The target is a cytochrome c domain-containing protein from Terriglobia.

Target sequence: MRLWHLTLPVLAAGLLYGQPQKPVEGGETIYRQRCGGCHGLDGKAQTAIGKKEGMRDLTSADVQKESDTQLTRTIANGRGRMPAYEMILGDERIKAVVGYIREMKQ

Starting binder: SLEKEIEKALEKLKDPENFQIDYNQFYELVIVNGKKGKISKSEMKELLKKLIEITEIYRDELAESEEMREIANFNIEELKKEVAQ

Structure prediction before any mutation:
């Protein structure tokens, strides 16, 4: 019957759980929720809080030259008024945020 | 005590000047202590519902930029999903 031929190729997709996730997927959403209020939606820290508190411009060369490991640890552990995100987000979501921050080039 | 820390964190949220910082600190306090078992799931949900209400007031009455209102909306929608879990 014609219907049996339509089901087989699609079911192979059900074993995709081992495929790598793009580090940016989810990162933009998380950034907007958790980071944008202080660092700005564009990362430039030109919000009222960003200017008042001297928040880092995430698009700057100083931030962008830090390693992924350094940025990940800063977000995971928190710093000053930035909360520790390790328990809130977990390692993979923090890495996704770092990937999104890397897209914020000057 | 933890109850007093929560009360202090809630009180800070009434001042819009540092809202996002105080929001993040309150959220961290609730989630971390919930995962440590110091706050029950029912208590976590109640506190997150209070955070929704406070964030809605901030969005509608206190936020002074469109950017801050947009971020507040994202936070409200995410909190609603968490409470529904």

Every structure and outcome here is computed, judged from a predicted binding interface rather than measured.

## Positions 20 and 28

Our first mutant has leucine in place of Gln20 and alanine in place of Glu28, both on the binder's second helix. Gln20 rests against the target's Gly37 and Cys38, while Glu28 touches its Pro83 and Ile88 and hydrogen-bonds to its Ala84 backbone.

Together they are predicted to be neutral, so the starting binder remains our working design. Leucine keeps only Gly37, and alanine only Pro83. New contacts may compensate: binder Ile21 reaches target Cys38, and binder Gln25 bonds to the backbone of target Arg81.

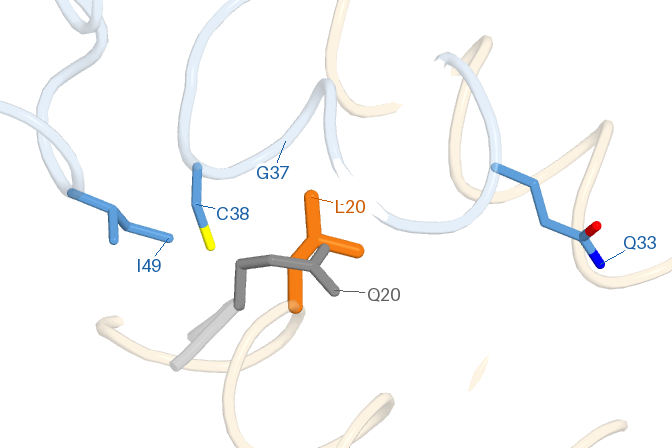
Leucine (orange) in place of Gln20 (gray), with target Gln33, Gly37, Cys38 and Ile49 in blue. Dashes in these pictures mark polar contacts in a single prediction; the text follows the consensus of the predictions, so the two can differ.

## Position 74

On the fourth helix comes tyrosine in place of Phe74, which lies against target Arg32. The prediction is neutral, and phenylalanine stays. Tyrosine preserves the contact and adds a hydrogen bond to Arg32, perhaps worth little more than the bonds to water it replaces.

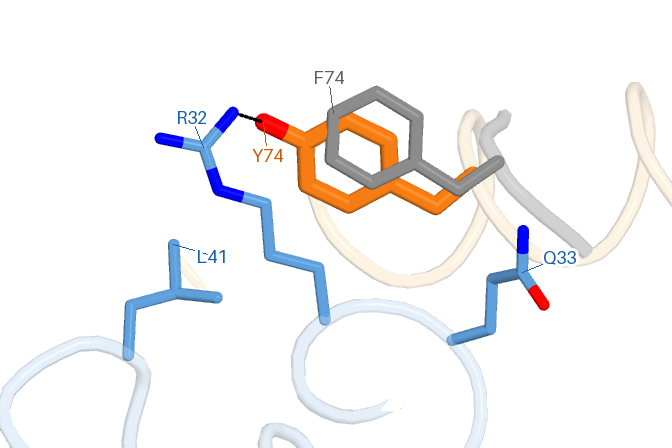
Tyrosine in place of Phe74, with target Arg32, Gln33 and Leu41.

## Position 20

Now consider methionine in place of Gln20, the neighbour of target Gly37 and Cys38. This replacement is predicted to be beneficial and enters the working design. Methionine touches just Gly37, so the contacts don't explain the gain. Possibly a flexible, nonpolar chain suits the surface that glycine leaves exposed.

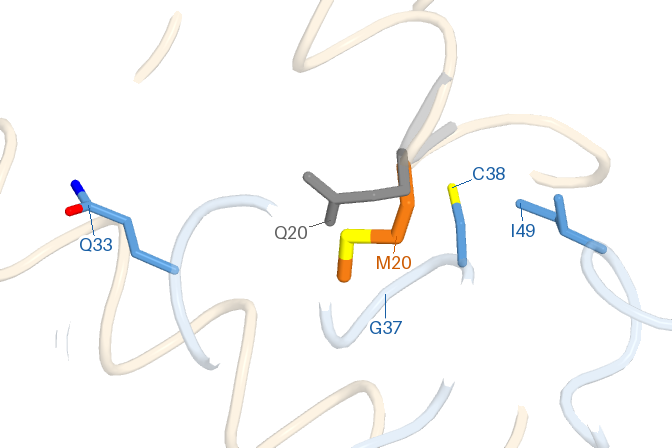
Methionine in place of Gln20, with target Gly37 and Cys38.

## Position 70

Here we have arginine in place of Glu70, a fourth-helix residue that currently forms a salt bridge with target Arg32. It is predicted to be deleterious, and we keep glutamate. The arginine only grazes target Leu41, although binder Asn75 gains a hydrogen bond to the target's Gln33 backbone. Trading a salt bridge for a bulky group with little to rest on may be the cost.

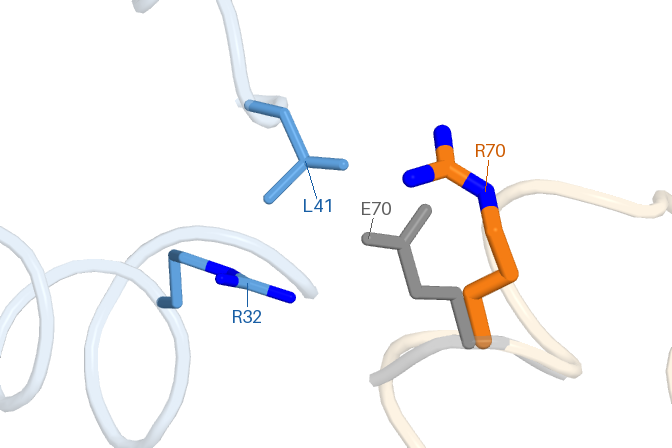
Arginine in place of Glu70, with target Arg32 and Leu41.

## Position 21

What about leucine in place of Ile21? From the second helix, isoleucine reaches target Ile49, Glu53, Met55 and Arg81. The predicted effect is neutral, leaving the working design unchanged. Leucine retains only Arg81, and the contacts don't tell us why that loss is tolerated.

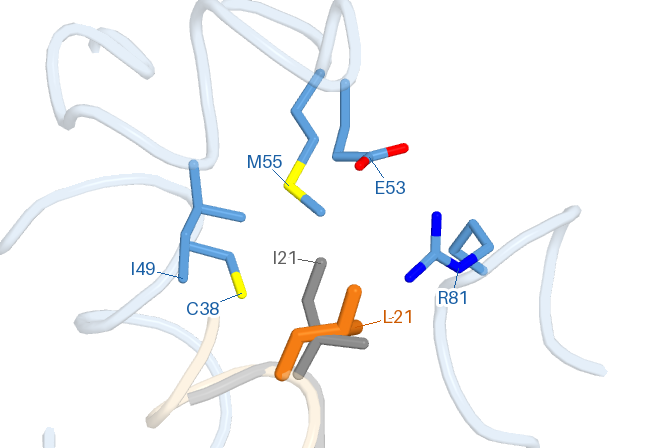
Leucine in place of Ile21, with target Ile49, Glu53, Met55 and Arg81.

## Position 67

Next is leucine in place of Glu67, on the fourth helix. The glutamate leans on target Leu41 and hydrogen-bonds to its backbone. This mutant is predicted to be strongly deleterious and is dropped. The leucine cannot be placed reliably, so any explanation is tentative, but a hydrocarbon side chain cannot supply that hydrogen bond.

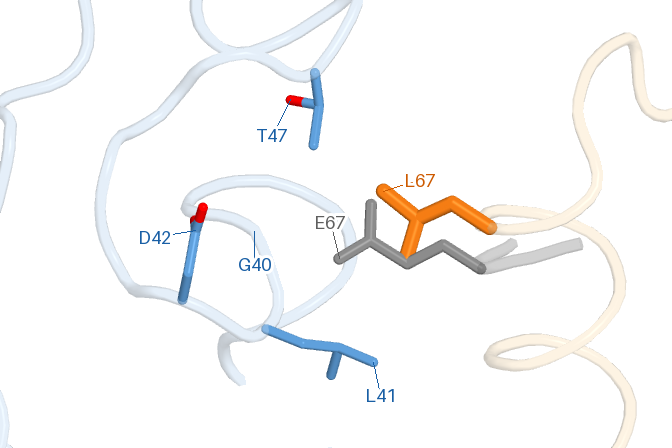
Leucine in place of Glu67, with target Gly40, Leu41, Asp42 and Thr47.

## Position 75

Further along that helix, take glutamine in place of Asn75, which touches target Gln33. The change is predicted to be beneficial, and we carry it forward. Glutamine holds that contact and also hydrogen-bonds to the Gln33 backbone, plausibly because its extra methylene brings the amide within easier reach.

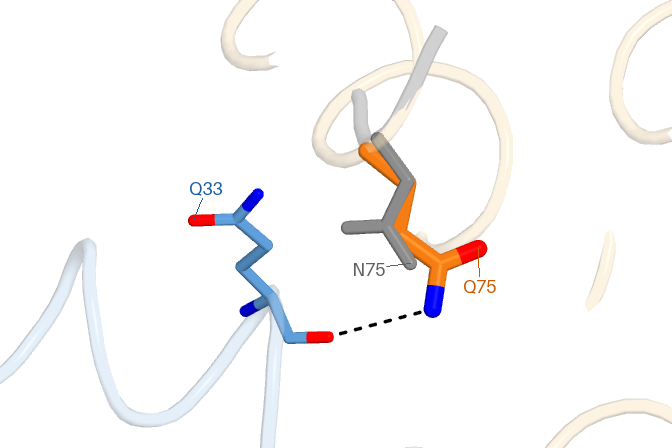
Glutamine in place of Asn75, with target Gln33.

## Positions 70 and 71

This mutant puts tyrosine in place of both Glu70 and Ile71. In the current model Glu70 only brushes target Leu41, while Ile71 sits on target Gly36, Gly37 and Leu41.

The pair is predicted to be highly deleterious, and neither is kept. Tyr70 stays peripheral, while Tyr71 keeps its neighbours and hydrogen-bonds to the Gly36 and Leu41 backbones. But look elsewhere on the binder: Met20 leaves target Gly37, and Asn24 and Glu67 lose their bonds to the backbones of target Arg34 and Leu41, respectively. The added bulk may shift the binder, though we can't single out either ring.

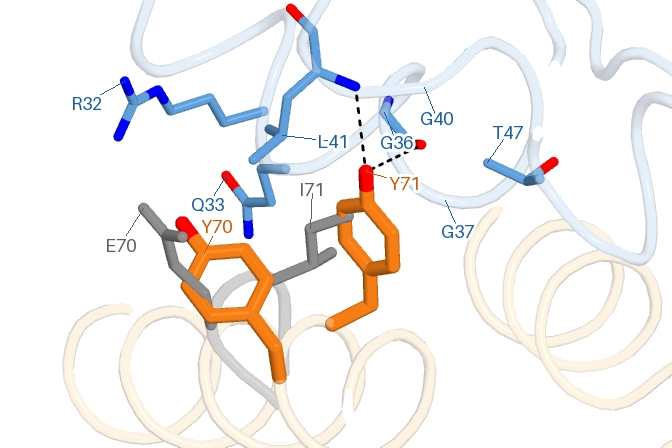
Tyrosines in place of Glu70 and Ile71, with target Gly36, Gly37 and Leu41.

## Position 78

Now we see valine in place of Glu78. This fourth-helix glutamate touches target Gln33 and lies near the like charge of target Glu25. The prediction comes out deleterious, so Glu78 remains. Valine still touches Gln33 and removes the repulsion, which leaves the result unexplained by the contacts. Its weaker preference for helices might contribute.

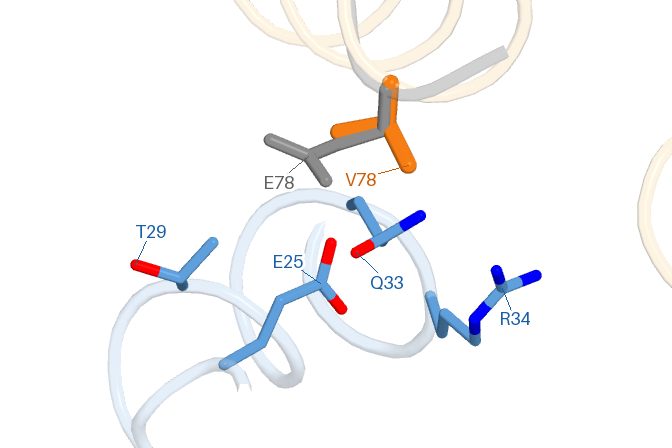
Valine in place of Glu78, with target Glu25, Gln33 and Arg34.

## Position 27

Back on the second helix, we have lysine in place of Tyr27. The tyrosine lies against target Arg34 and Ile88 and hydrogen-bonds to the arginine. Lysine is predicted to be severely deleterious and is discarded. It loses Ile88 and brings a positive charge beside Arg34, and both probably hurt. Meanwhile, binder Lys36 leaves target Met87, and binder Asn24 gains a hydrogen bond to target Tyr85.

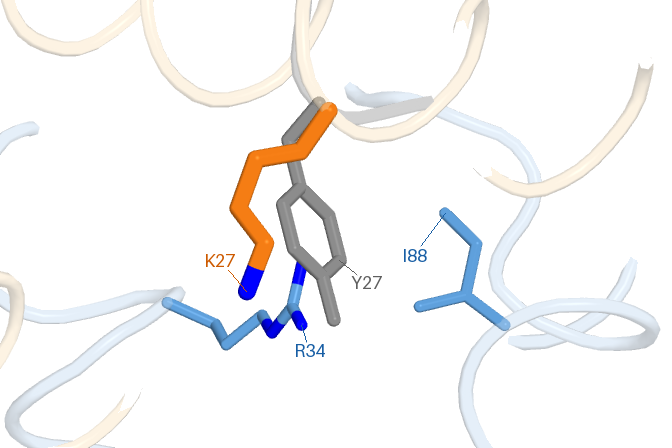
Lysine in place of Tyr27, with target Arg34 and Ile88.

## Position 27 again

Suppose instead we have phenylalanine in place of Tyr27, whose ring meets target Arg34 and Ile88 and whose hydroxyl bonds to Arg34. Predicted to be beneficial, this replacement joins the working design.

The ring keeps its contacts, and binder Asn24 now hydrogen-bonds to Arg34. The ring thus seems to matter more than the hydroxyl. That is only a partial explanation, because the binder also loses Met68's contact with target Gly37, Gln75's bond to target Gln33, and Glu82's salt bridge with target Arg34.

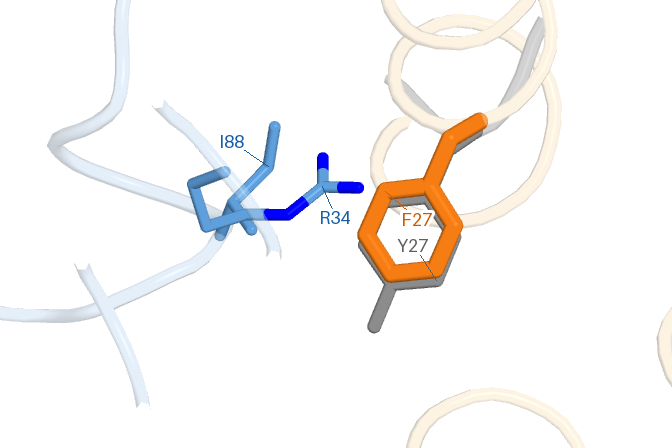
Phenylalanine in place of Tyr27, with target Arg34 and Ile88.

## Positions 17 and 27

Here aspartate in place of Glu17 accompanies tyrosine in place of Phe27. Glu17, in a binder loop, forms a salt bridge with target Lys52, and Phe27 rests on target Arg34 and Ile88.

The combination is predicted to be deleterious, so the working design stands. The shorter aspartate scarcely reaches target Ile49 and Lys52. Tyrosine regains its bond to Arg34, while binder Asn24 and Glu78 lose their polar links to that arginine, and binder Met68, Glu70 and Gln75 recover earlier contacts. The lost Lys52 bridge may matter, but tyrosine was already less favoured than phenylalanine, so aspartate's share is unknown.

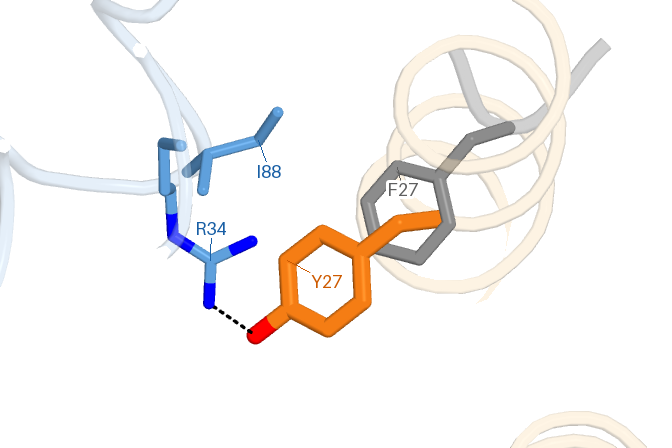
Tyrosine in place of Phe27, with target Arg34 and Ile88.

## Position 32

We turn to tryptophan in place of Val32, which meets target Met87 from the second helix. The predicted effect is strongly deleterious, and valine stays. Tryptophan still touches Met87, but binder Glu28, Ile31 and Lys36 lose target Pro83, Ile88 and Met87, respectively. The large ring probably pushes this stretch of helix away, outweighing new contacts from binder Asn24, Met68 and Gln75.

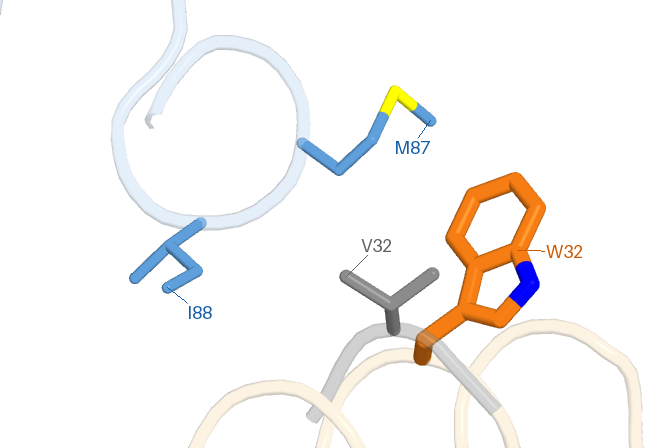
Tryptophan in place of Val32, with target Met87 and Ile88.

## Position 23

On the same helix comes asparagine in place of Tyr23, which only skims target Arg34. This one is predicted to be neutral and isn't adopted. Asparagine hydrogen-bonds to Arg34, and binder Gln75 again touches and bonds to target Gln33. The cost of stripping water from these polar groups may cancel the gain.

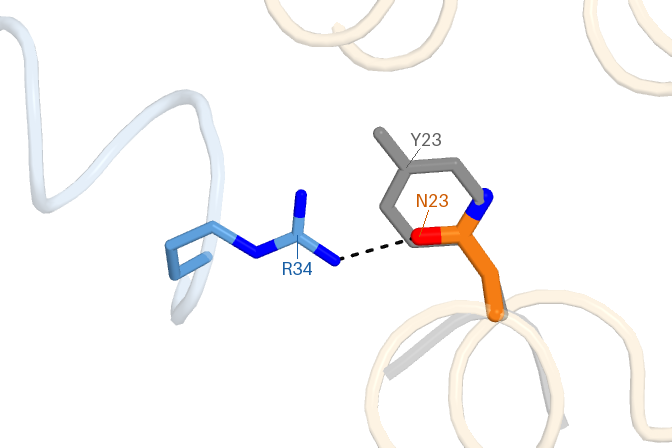
Asparagine in place of Tyr23, with target Arg34.

## Position 28

How about lysine in place of Glu28? Recall that this glutamate touches target Pro83 and Ile88 and bonds to the Ala84 backbone. Lysine is predicted to be deleterious, so glutamate is retained. Only the Ile88 contact survives. Alanine also gave up the backbone bond, in a pair that came out neutral, so lysine's charge, its length or the loss of Pro83 may be responsible.

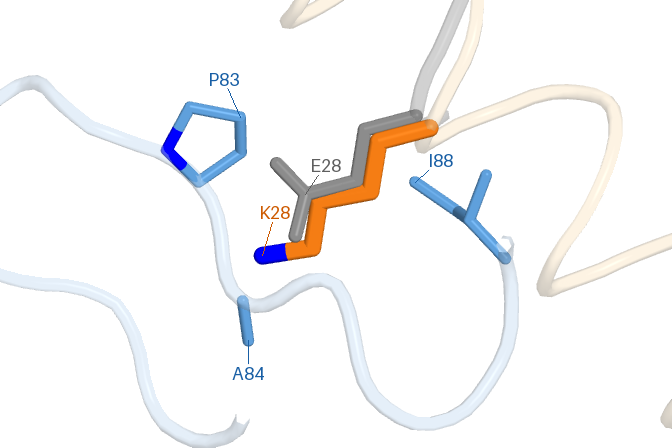
Lysine in place of Glu28, with target Pro83, Ala84 and Ile88.

## Positions 70 and 71 again

Now take lysine in place of Glu70 with valine in place of Ile71. Glu70 hardly reaches target Leu41, while Ile71 covers target Gly36, Gly37 and Leu41.

This pair is predicted to be beneficial, and both enter the working design. Lysine settles against Leu41, valine keeps isoleucine's contacts, and binder Met68 returns to Gly37. Against that, binder Glu67 approaches the like charge of target Asp42, and binder Ile31 leaves target Ile88. A smaller residue at 71 may let the helix sit closer, but neither replacement was tested alone. Given arginine's result at 70, positive charge by itself is an unlikely explanation.

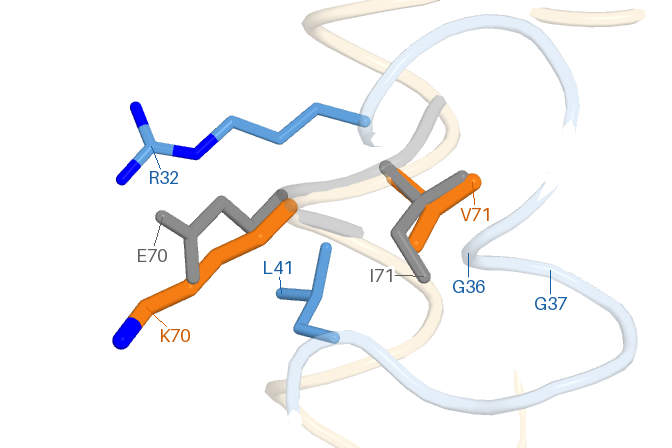
Lysine in place of Glu70 and valine in place of Ile71, with target Arg32, Gly36, Gly37 and Leu41.

## What the predictions favour

The best design overall carries Met20, Phe27, Lys70, Val71 and Gln75. It is predicted to be far better than the starting binder, and its interface is modelled with confidence.

Final binder: SLEKEIEKALEKLKDPENFMIDYNQFFELVIVNGKKGKISKSEMKELLKKLIEITEIYRDELAESEEMRKVANFQIEELKKEVAQ

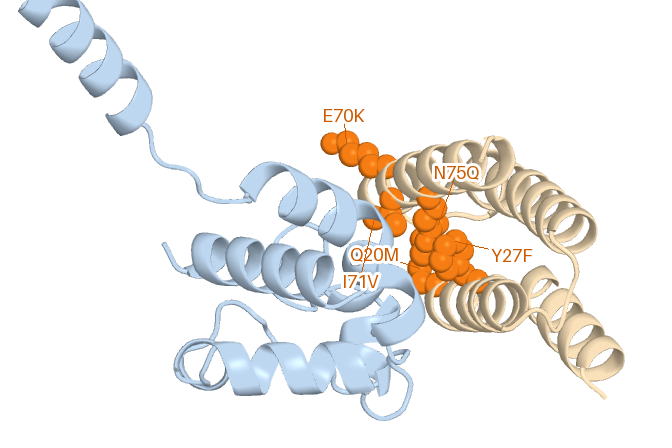
The whole final complex, with the target pale blue, the binder pale orange and the side chains that differ from the start as orange spheres.

So what does this target want? In the models, the binder's second and fourth helices carry the interface, helped by loop residues Glu17 and Asn18, which engage target Lys52.

On the second helix, the predictions favour methionine at 20 against target Gly37, an aliphatic residue at 21, and phenylalanine at 27 across target Arg34 and Ile88. They prefer glutamate to lysine at 28, and a compact valine at 32 beside target Met87.

On the fourth helix, they favour glutamate at 67 for the backbone of target Leu41, lysine at 70 together with valine at 71, and an aromatic ring at 74. Glutamate suits 78, where it ends up paired with target Arg34. Glutamine is preferred at 75, although its hydrogen bond is absent from the final model.

The predictions argue against lysine at 27, tryptophan at 32, leucine at 67, arginine at 70, valine at 78 and paired tyrosines at 70 and 71. An extra hydrogen bond does not reliably help, so they point toward side chains that fit this surface without crowding it.